Side-chain changes in a minibinder designed against RlpA

A loop phenylalanine, set near an aspartate and an arginine, is the most distinctive residue of this site on the endolytic peptidoglycan transglycosylase RlpA from Halopseudomonas xinjiangensis. None of the binders described here has been made or assayed, and all structures and binding effects are predictions.

Target sequence: MALVAACSNEASSNSEPEVRNEEGKASFYSSRLHGRQTASGQKYDQTALTAAHPDLPFGTLVCVTNMRNQRSVMVEINDRGPFTGGRIIDLSRRAAQEIGMINSGSVRVRVRACEEDS

Starting 65-residue binder: MYKEFNKVLNETSGPKSEKGFKKMLKMMKKAKKEVFSEGDSYYIQKYKDAYNYYKRRYKKFLKNQ

This is the structural model for those sequences.
């Protein structure tokens, strides 16, 4: 009997970005911030699909679902924050438009990895 | 431009050791003068919130050993 060595621990954990399934409030940047430098060194562009997250590596792609209307958008993390306990992500204005949250200003969202993990 | 502050924030995806956390908090202290001398209330508040957030993470790291 050949037991497959479990040295790799299967594909259980180590090859994926550490994007957890998070729920919490999202908001979006004020338009007055357009053109200001983000923590990544990129300028905040309100027309790009980007977001701020307190911990995820810059360049990480996440999918943000508006829990109110179930609309989703993929964003690239390029800034840090929010750092307060009530909000988990701040979206670019374009991303907020995509999920229909401009009028409400703040909505509950789910944040998940966009990678093809079945 | 917030070169020192963004340098700290760019190093995040999480220190994984006590030495790493201490280094990050030291860099935050160095960035404080830069942020407050610029006088932009948005970045001042962002700095305050970030400092508190990273302090909480450090405490949590110590408890989780």
């Amino acid at each position: 009997m050949a037991l497959v060595a479990a040295c790799s621990n299967e594909a259980s954990s180590n090859s994926e970005p550490e994007v957890r399934n998070e729920e919490g409030k999202a908001s979006f940047y004020s338009s007055r911030l357009h053109g200001r430098q983000t923590a990544s060194g990129q300028k905040y562009d309100q027309t790009a699909l980007t977001a701020a997250h307190p911990d995820l590596p810059f360049g990480t792609l996440v999918c943000v679902t508006n829990m109110r209307n179930q609309r989703s958008v993929m964003v690239e993390i390029n800034d840090r924050g929010p750092f307060t306990g009530g909000r988990i992500i701040d979206l670019s204005r374009r991303a907020a438009q995509e999920i229909g949250m401009i009028n409400s200003g703040s909505v509950r969202v789910r944040v998940r990895a966009c990678e093809e993990d079945s | 431009m917030y070169k020192e502050f963004n340098k700290v924030l760019n190093e995040t995806s999480g220190p994984k050791s006590e030495k790493g956390f201490k280094k990050m908090l030291k860099m935050m202290k160095k960035a404080k003068k830069e942020v407050f001398s610029e006088g932009d209330s948005y970045y001042i508040q962002k700095y305050k919130d970030a400092y508190n957030y990273y302090k909480r993470r450090y405490k949590k790291f110590l408890k989780n050993q």

At the start, binder helix 3 runs from target Leu33 and Arg36, past that phenylalanine, Phe83, to target Pro54 and Asp55. Helix 1 and the following loop meet target Ala39, Phe58 and Arg80. Each step changes the best binder so far, called the parent, and is compared with it.

Step 1, p.Ala50Val in helix 3, is predicted to be strongly deleterious. The parent's alanine rests against target Phe83, whereas the valine variant cannot be placed reliably on the target. A branched side chain probably does not fit so close to the ring.

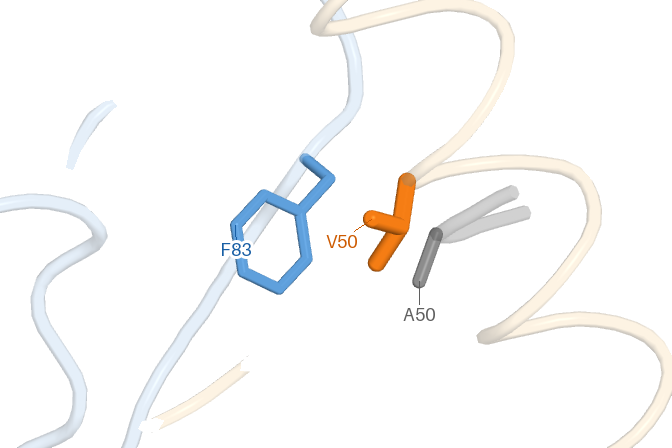
Binder change p.Ala50Val beside target Phe83, with the old side chain in gray, the new one in orange and the target in blue. Here and below, any dashes link polar atoms that lie close in one sampled model; the text goes by what most predictions agree on, which may be fewer bonds.

In step 2, p.Gly14Asn improves predicted binding and is carried forward. The loop glycine makes no lasting contact, but asparagine lies against target Asp55. Binder Ser13 also gains a hydrogen bond to target Arg80, while binder Tyr43 stops leaning on target Arg36. Replacing flexible glycine may settle the loop against this polar patch.

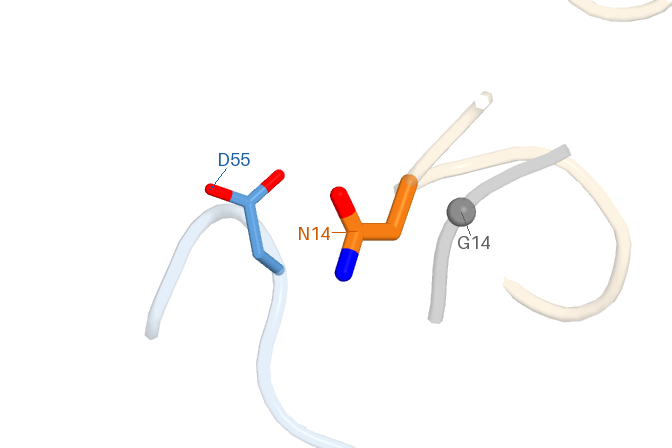
Binder change p.Gly14Asn with target Asp55.

Step 3 introduces p.Ser13Phe in the same loop, and predicted binding is essentially unchanged. Phenylalanine gives up serine's hydrogen bond to target Arg80 but spreads over target Asp55, Leu56, Pro57 and Arg80. The wider contact may merely offset the lost bond, and serine stays.

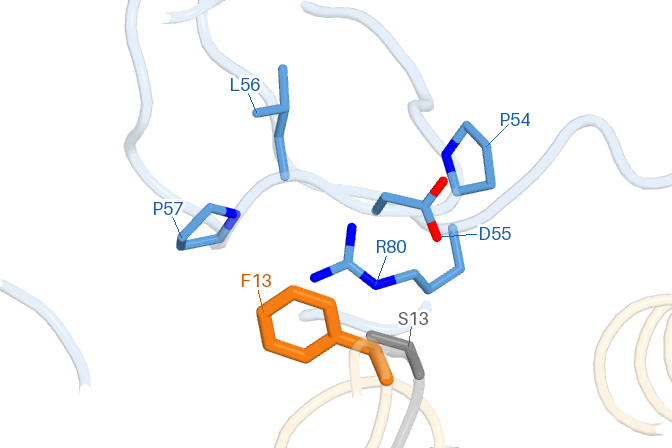
Binder change p.Ser13Phe among target Pro54, Asp55, Leu56, Pro57 and Arg80.

With p.Asn10Asp, step 4 outperforms the parent in silico and replaces it. Either side chain at this helix 1 position touches target Phe58. The change adds negative charge at nearly constant size, but the contacts do not explain the gain.

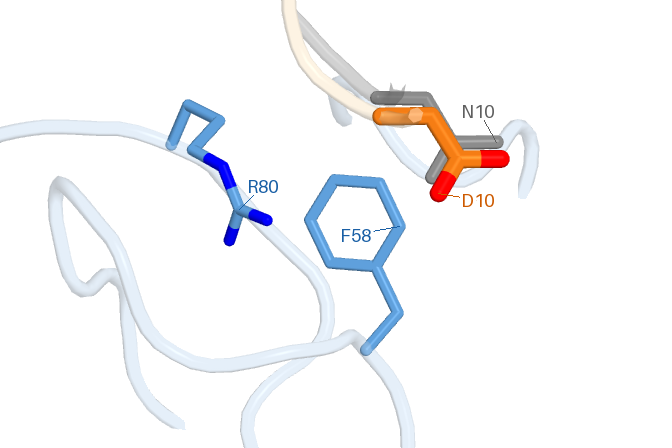
Binder change p.Asn10Asp near target Phe58 and Arg80.

Step 5 pairs p.Asn6Phe with p.Met27Glu; the combination is predicted to be beneficial and is kept. In helix 1, asparagine touches only target Ala39, while phenylalanine also covers the target strand at Gln37 and Thr38. Position 27, in helix 2, stays off the interface. Binder Lys46 gains a hydrogen bond to the target Arg80 backbone and leaves target Phe83. The new ring's broader coverage is a plausible cause, although neither change is tried alone.

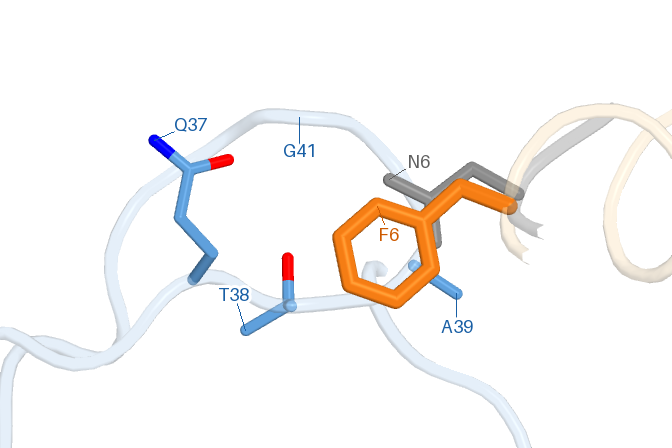
Binder change p.Asn6Phe with target Gln37, Thr38, Ala39 and Gly41.

Step 6, p.Ser13Ala, is predicted to be neutral and is not retained. Alanine still touches target Arg80 but lacks the hydroxyl that bonds to it. Together with step 3, this suggests that the hydrogen bond is dispensable.

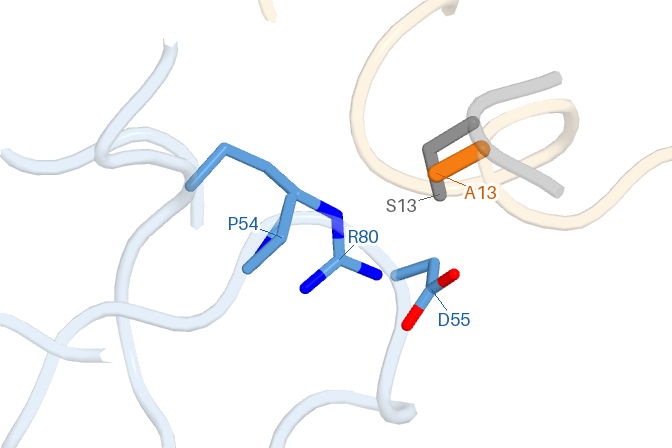
Binder change p.Ser13Ala near target Pro54, Asp55 and Arg80.

In step 7, p.Tyr43Asn reduces predicted binding. The helix 3 tyrosine hydrogen-bonds to the backbone of target Gln37, whereas asparagine only grazes target Arg36 and is probably too short to reach the same partner. Binder Arg56 also loses its bond to the target Phe83 backbone, although binder Lys46 regains contact with that residue.

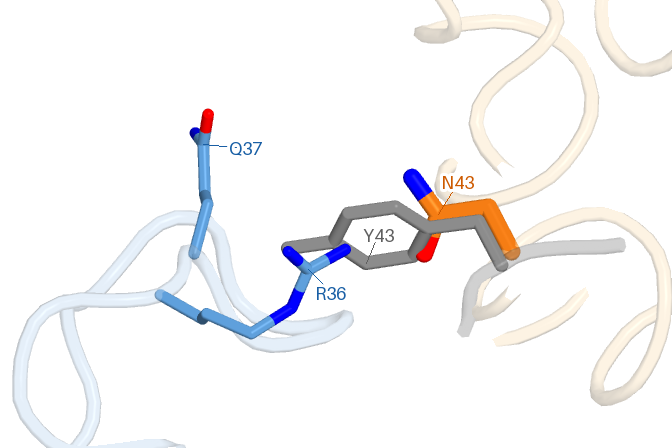
Binder change p.Tyr43Asn beside target Arg36 and Gln37.

The p.Tyr53Trp variant of step 8 underperforms in silico. Both rings extend from helix 3 onto target Pro54 and Phe83, and binder Ser13 gains contact with target Asp55. These contacts do not account for the decline, though the larger indole may fit less well.

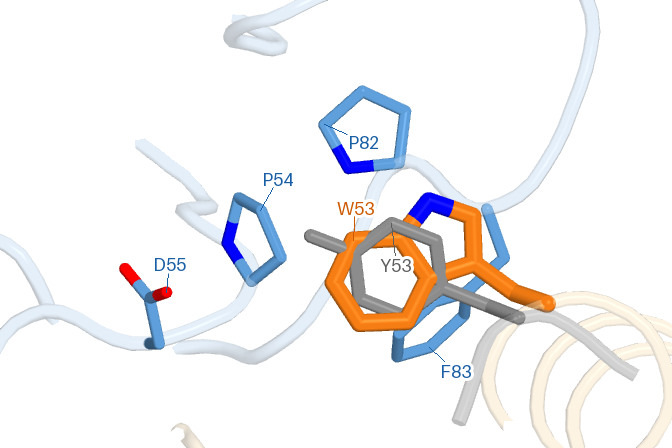
Binder change p.Tyr53Trp among target Pro54, Asp55, Pro82 and Phe83.

Step 9 combines p.Lys3Ser in helix 1 with p.Tyr58Phe in helix 3 and leaves predicted binding about the same. Neither position engages the target consistently, before or after, and the parent stands.

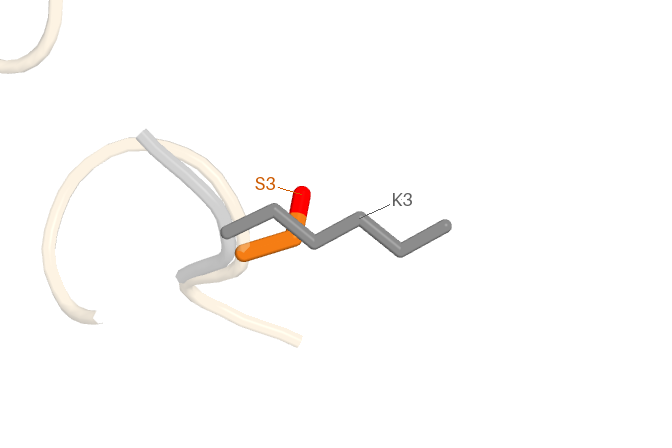
Binder change p.Lys3Ser, with no target residue close enough to draw.

For p.Tyr47His, in step 10, the predicted effect is neutral. Although it belongs to helix 3, this position has no persistent target contact with either ring. Tyrosine is retained.

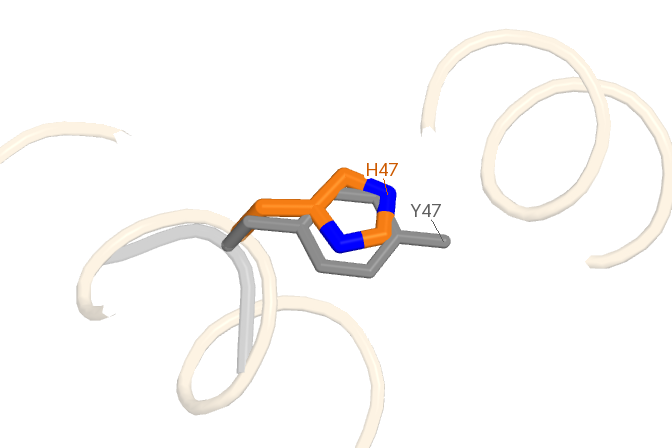
Binder change p.Tyr47His, with no target residue within drawing range.

Step 11 makes p.Tyr42Trp, and predicted binding is sharply reduced. Tryptophan lies against target Leu33 and Arg36, just as the helix 3 tyrosine does, so its partners give no explanation. Its extra bulk or the missing hydroxyl could be responsible.

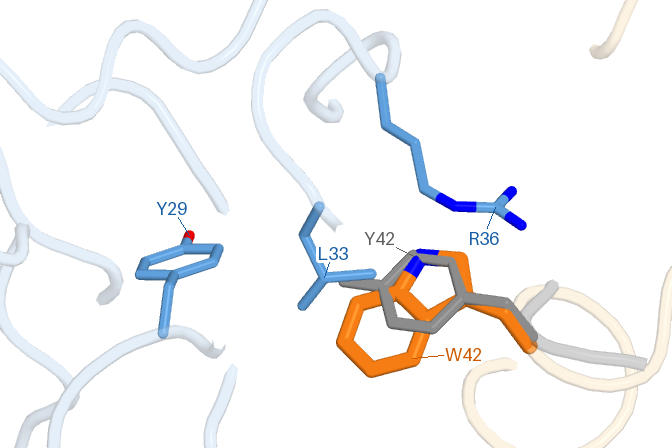
Binder change p.Tyr42Trp with target Tyr29, Leu33 and Arg36.

In step 12, p.Lys46Met roughly matches the parent in silico and is not adopted. The helix 3 lysine forms a salt bridge with target Asp79 and a hydrogen bond to the target Arg80 backbone. Methionine instead nestles against target Arg80 and Phe83, while binder Ser13 gains a bond to the target Asp55 backbone. These new contacts may compensate for the lost charge pair.

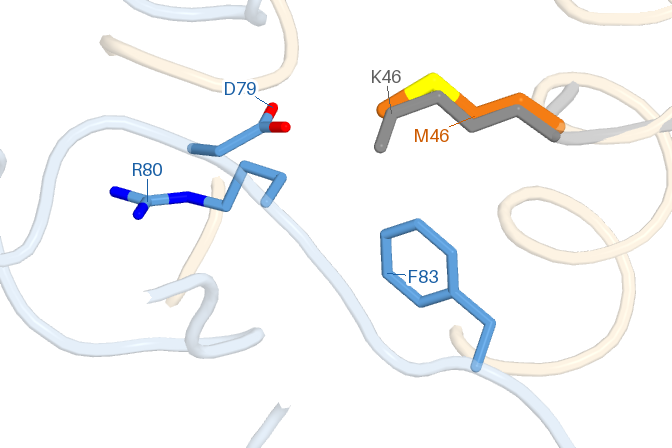
Binder change p.Lys46Met beside target Asp79, Arg80 and Phe83.

Step 13, p.Thr12Tyr, is predicted to be beneficial and supplies the new parent. By this stage the loop threonine has no stable target contact, and tyrosine makes none either. Binder Ser13 gains contact with target Asp55, while binder Tyr54 loses contact with target Phe83. The benefit may be indirect, through the shape of the loop.

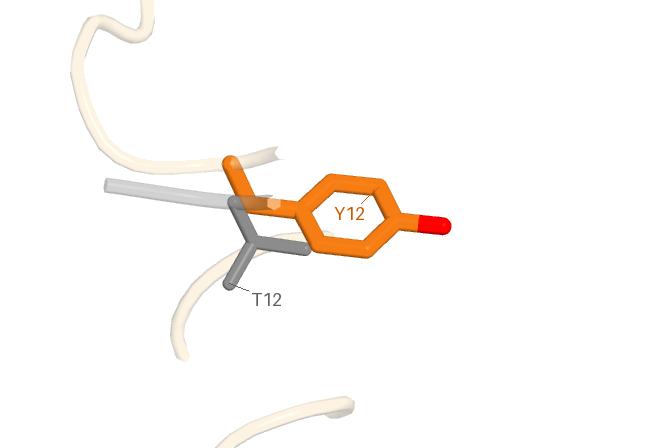
Binder change p.Thr12Tyr, with no target residue near enough to show.

With p.Tyr43Gln, step 14 underperforms markedly in silico. Like asparagine, glutamine loses the bond to the target Gln37 backbone and merely brushes target Arg36. Binder Lys46 and Tyr54 gain contact with target Phe83, and binder Ser13 parts from target Asp55. Even a longer amide apparently cannot replace the reach and rigidity of tyrosine.

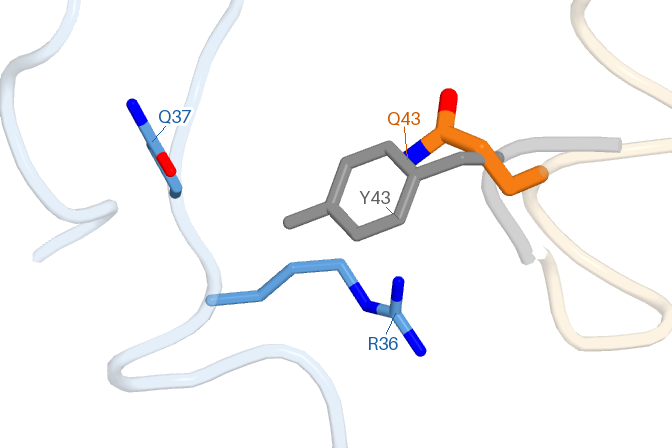
Binder change p.Tyr43Gln beside target Arg36 and Gln37.

Step 15 applies the reversion p.Asp10Asn, with predicted binding about unchanged. Contact with target Phe58 persists, and aspartate stays in the parent. Its advantage in step 4 may depend on the surrounding sequence, which has since changed.

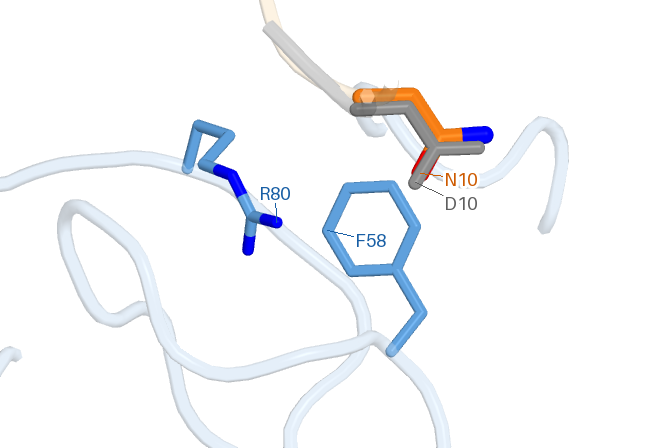
Binder change p.Asp10Asn near target Phe58 and Arg80.

In step 16, p.Phe6Tyr and p.Arg56His together are predicted to be deleterious. Tyrosine keeps the contacts with target Gln37, Thr38 and Ala39 and adds a hydrogen bond to the Gln37 backbone. In helix 3, histidine loses arginine's bond to the target Phe83 backbone. Elsewhere, the binder Met1 backbone bonds to target Gln37, and binder Lys46 meets target Phe83. Losing the arginine may outweigh these gains, but the two changes cannot be separated.

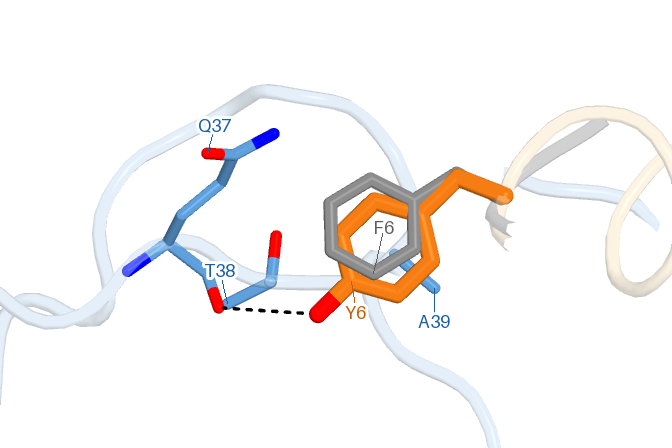
Binder change p.Phe6Tyr with target Gln37, Thr38 and Ala39.

Step 17, p.Leu9Pro, greatly reduces predicted binding. Leucine sits against target Ala39 and Arg80 and bonds to the latter through its own backbone, while proline holds none of these contacts. The binder shifts, its Phe6 leaving target Gln37 and Thr38 and its Ser13 leaving target Asp55, although its Tyr53 now bonds to target Asp55 and its Tyr54 touches target Phe83. Proline probably distorts helix 1 as well as removing a hydrophobic anchor.

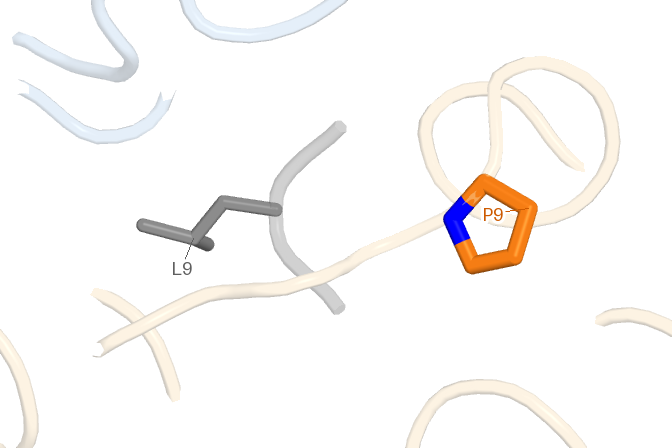
Binder change p.Leu9Pro, with the old binder laid onto the new pose and no target residue close enough to draw.

Step 18 joins p.Asp49Glu and p.Arg57Phe in helix 3, and the variant falls far behind the parent in silico. Glutamate keeps the contact with target Thr84 and adds target Phe83, but phenylalanine forfeits arginine's salt bridge to target Asp55 and finds no lasting partner. Binder Ser13 also leaves target Asp55, and binder Tyr54 loses its bond to the target Pro54 backbone. The broken salt bridge is a likely cause, though neither change is isolated.

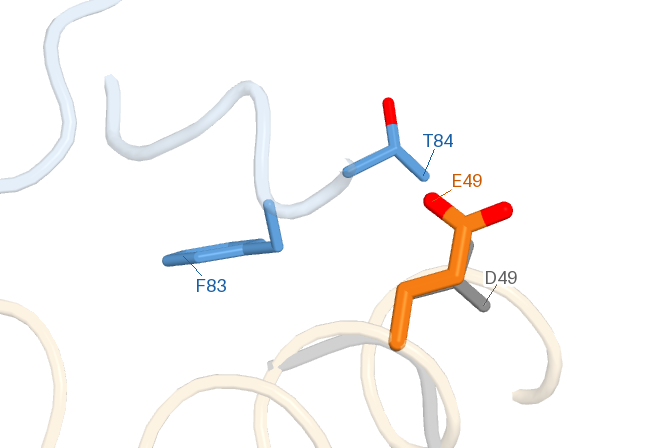
Binder change p.Asp49Glu near target Phe83 and Thr84.

The best design overall comes from step 13 and carries p.Asn6Phe, p.Asn10Asp, p.Thr12Tyr, p.Gly14Asn and p.Met27Glu. It far outperforms the starting binder in silico, and its interface is modelled with confidence.

Final sequence: MYKEFFKVLDEYSNPKSEKGFKKMLKEMKKAKKEVFSEGDSYYIQKYKDAYNYYKRRYKKFLKNQ

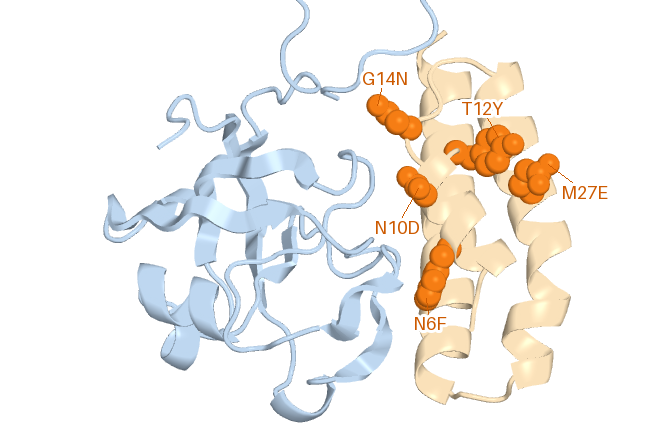
The whole final complex, with the target in pale blue, the binder in pale orange and side chains that differ from the start as orange spheres.

The predictions favor a binder whose helix 3 places small Ala50 against target Phe83, Tyr53 on target Pro54 and Phe83, Tyr42 on target Leu33 and Arg36, and Tyr43 within bonding reach of the target Gln37 backbone. Paired changes suggest keeping binder Arg56 for the target Phe83 backbone and binder Arg57 for target Asp55. In helix 1, the predictions favor Leu9 against target Ala39 and Arg80 and, with less certainty, Phe6 over the target strand. In the binder loop they favor Tyr12, and Asn14 beside target Asp55.

Binder position 13 tolerates small or aromatic side chains, position 46 accepts lysine or methionine, and position 10 ultimately accepts aspartate or asparagine. The changes to avoid, by prediction, are extra bulk at binder position 50, tryptophan at 42 or 53, amides at 43 and proline at 9.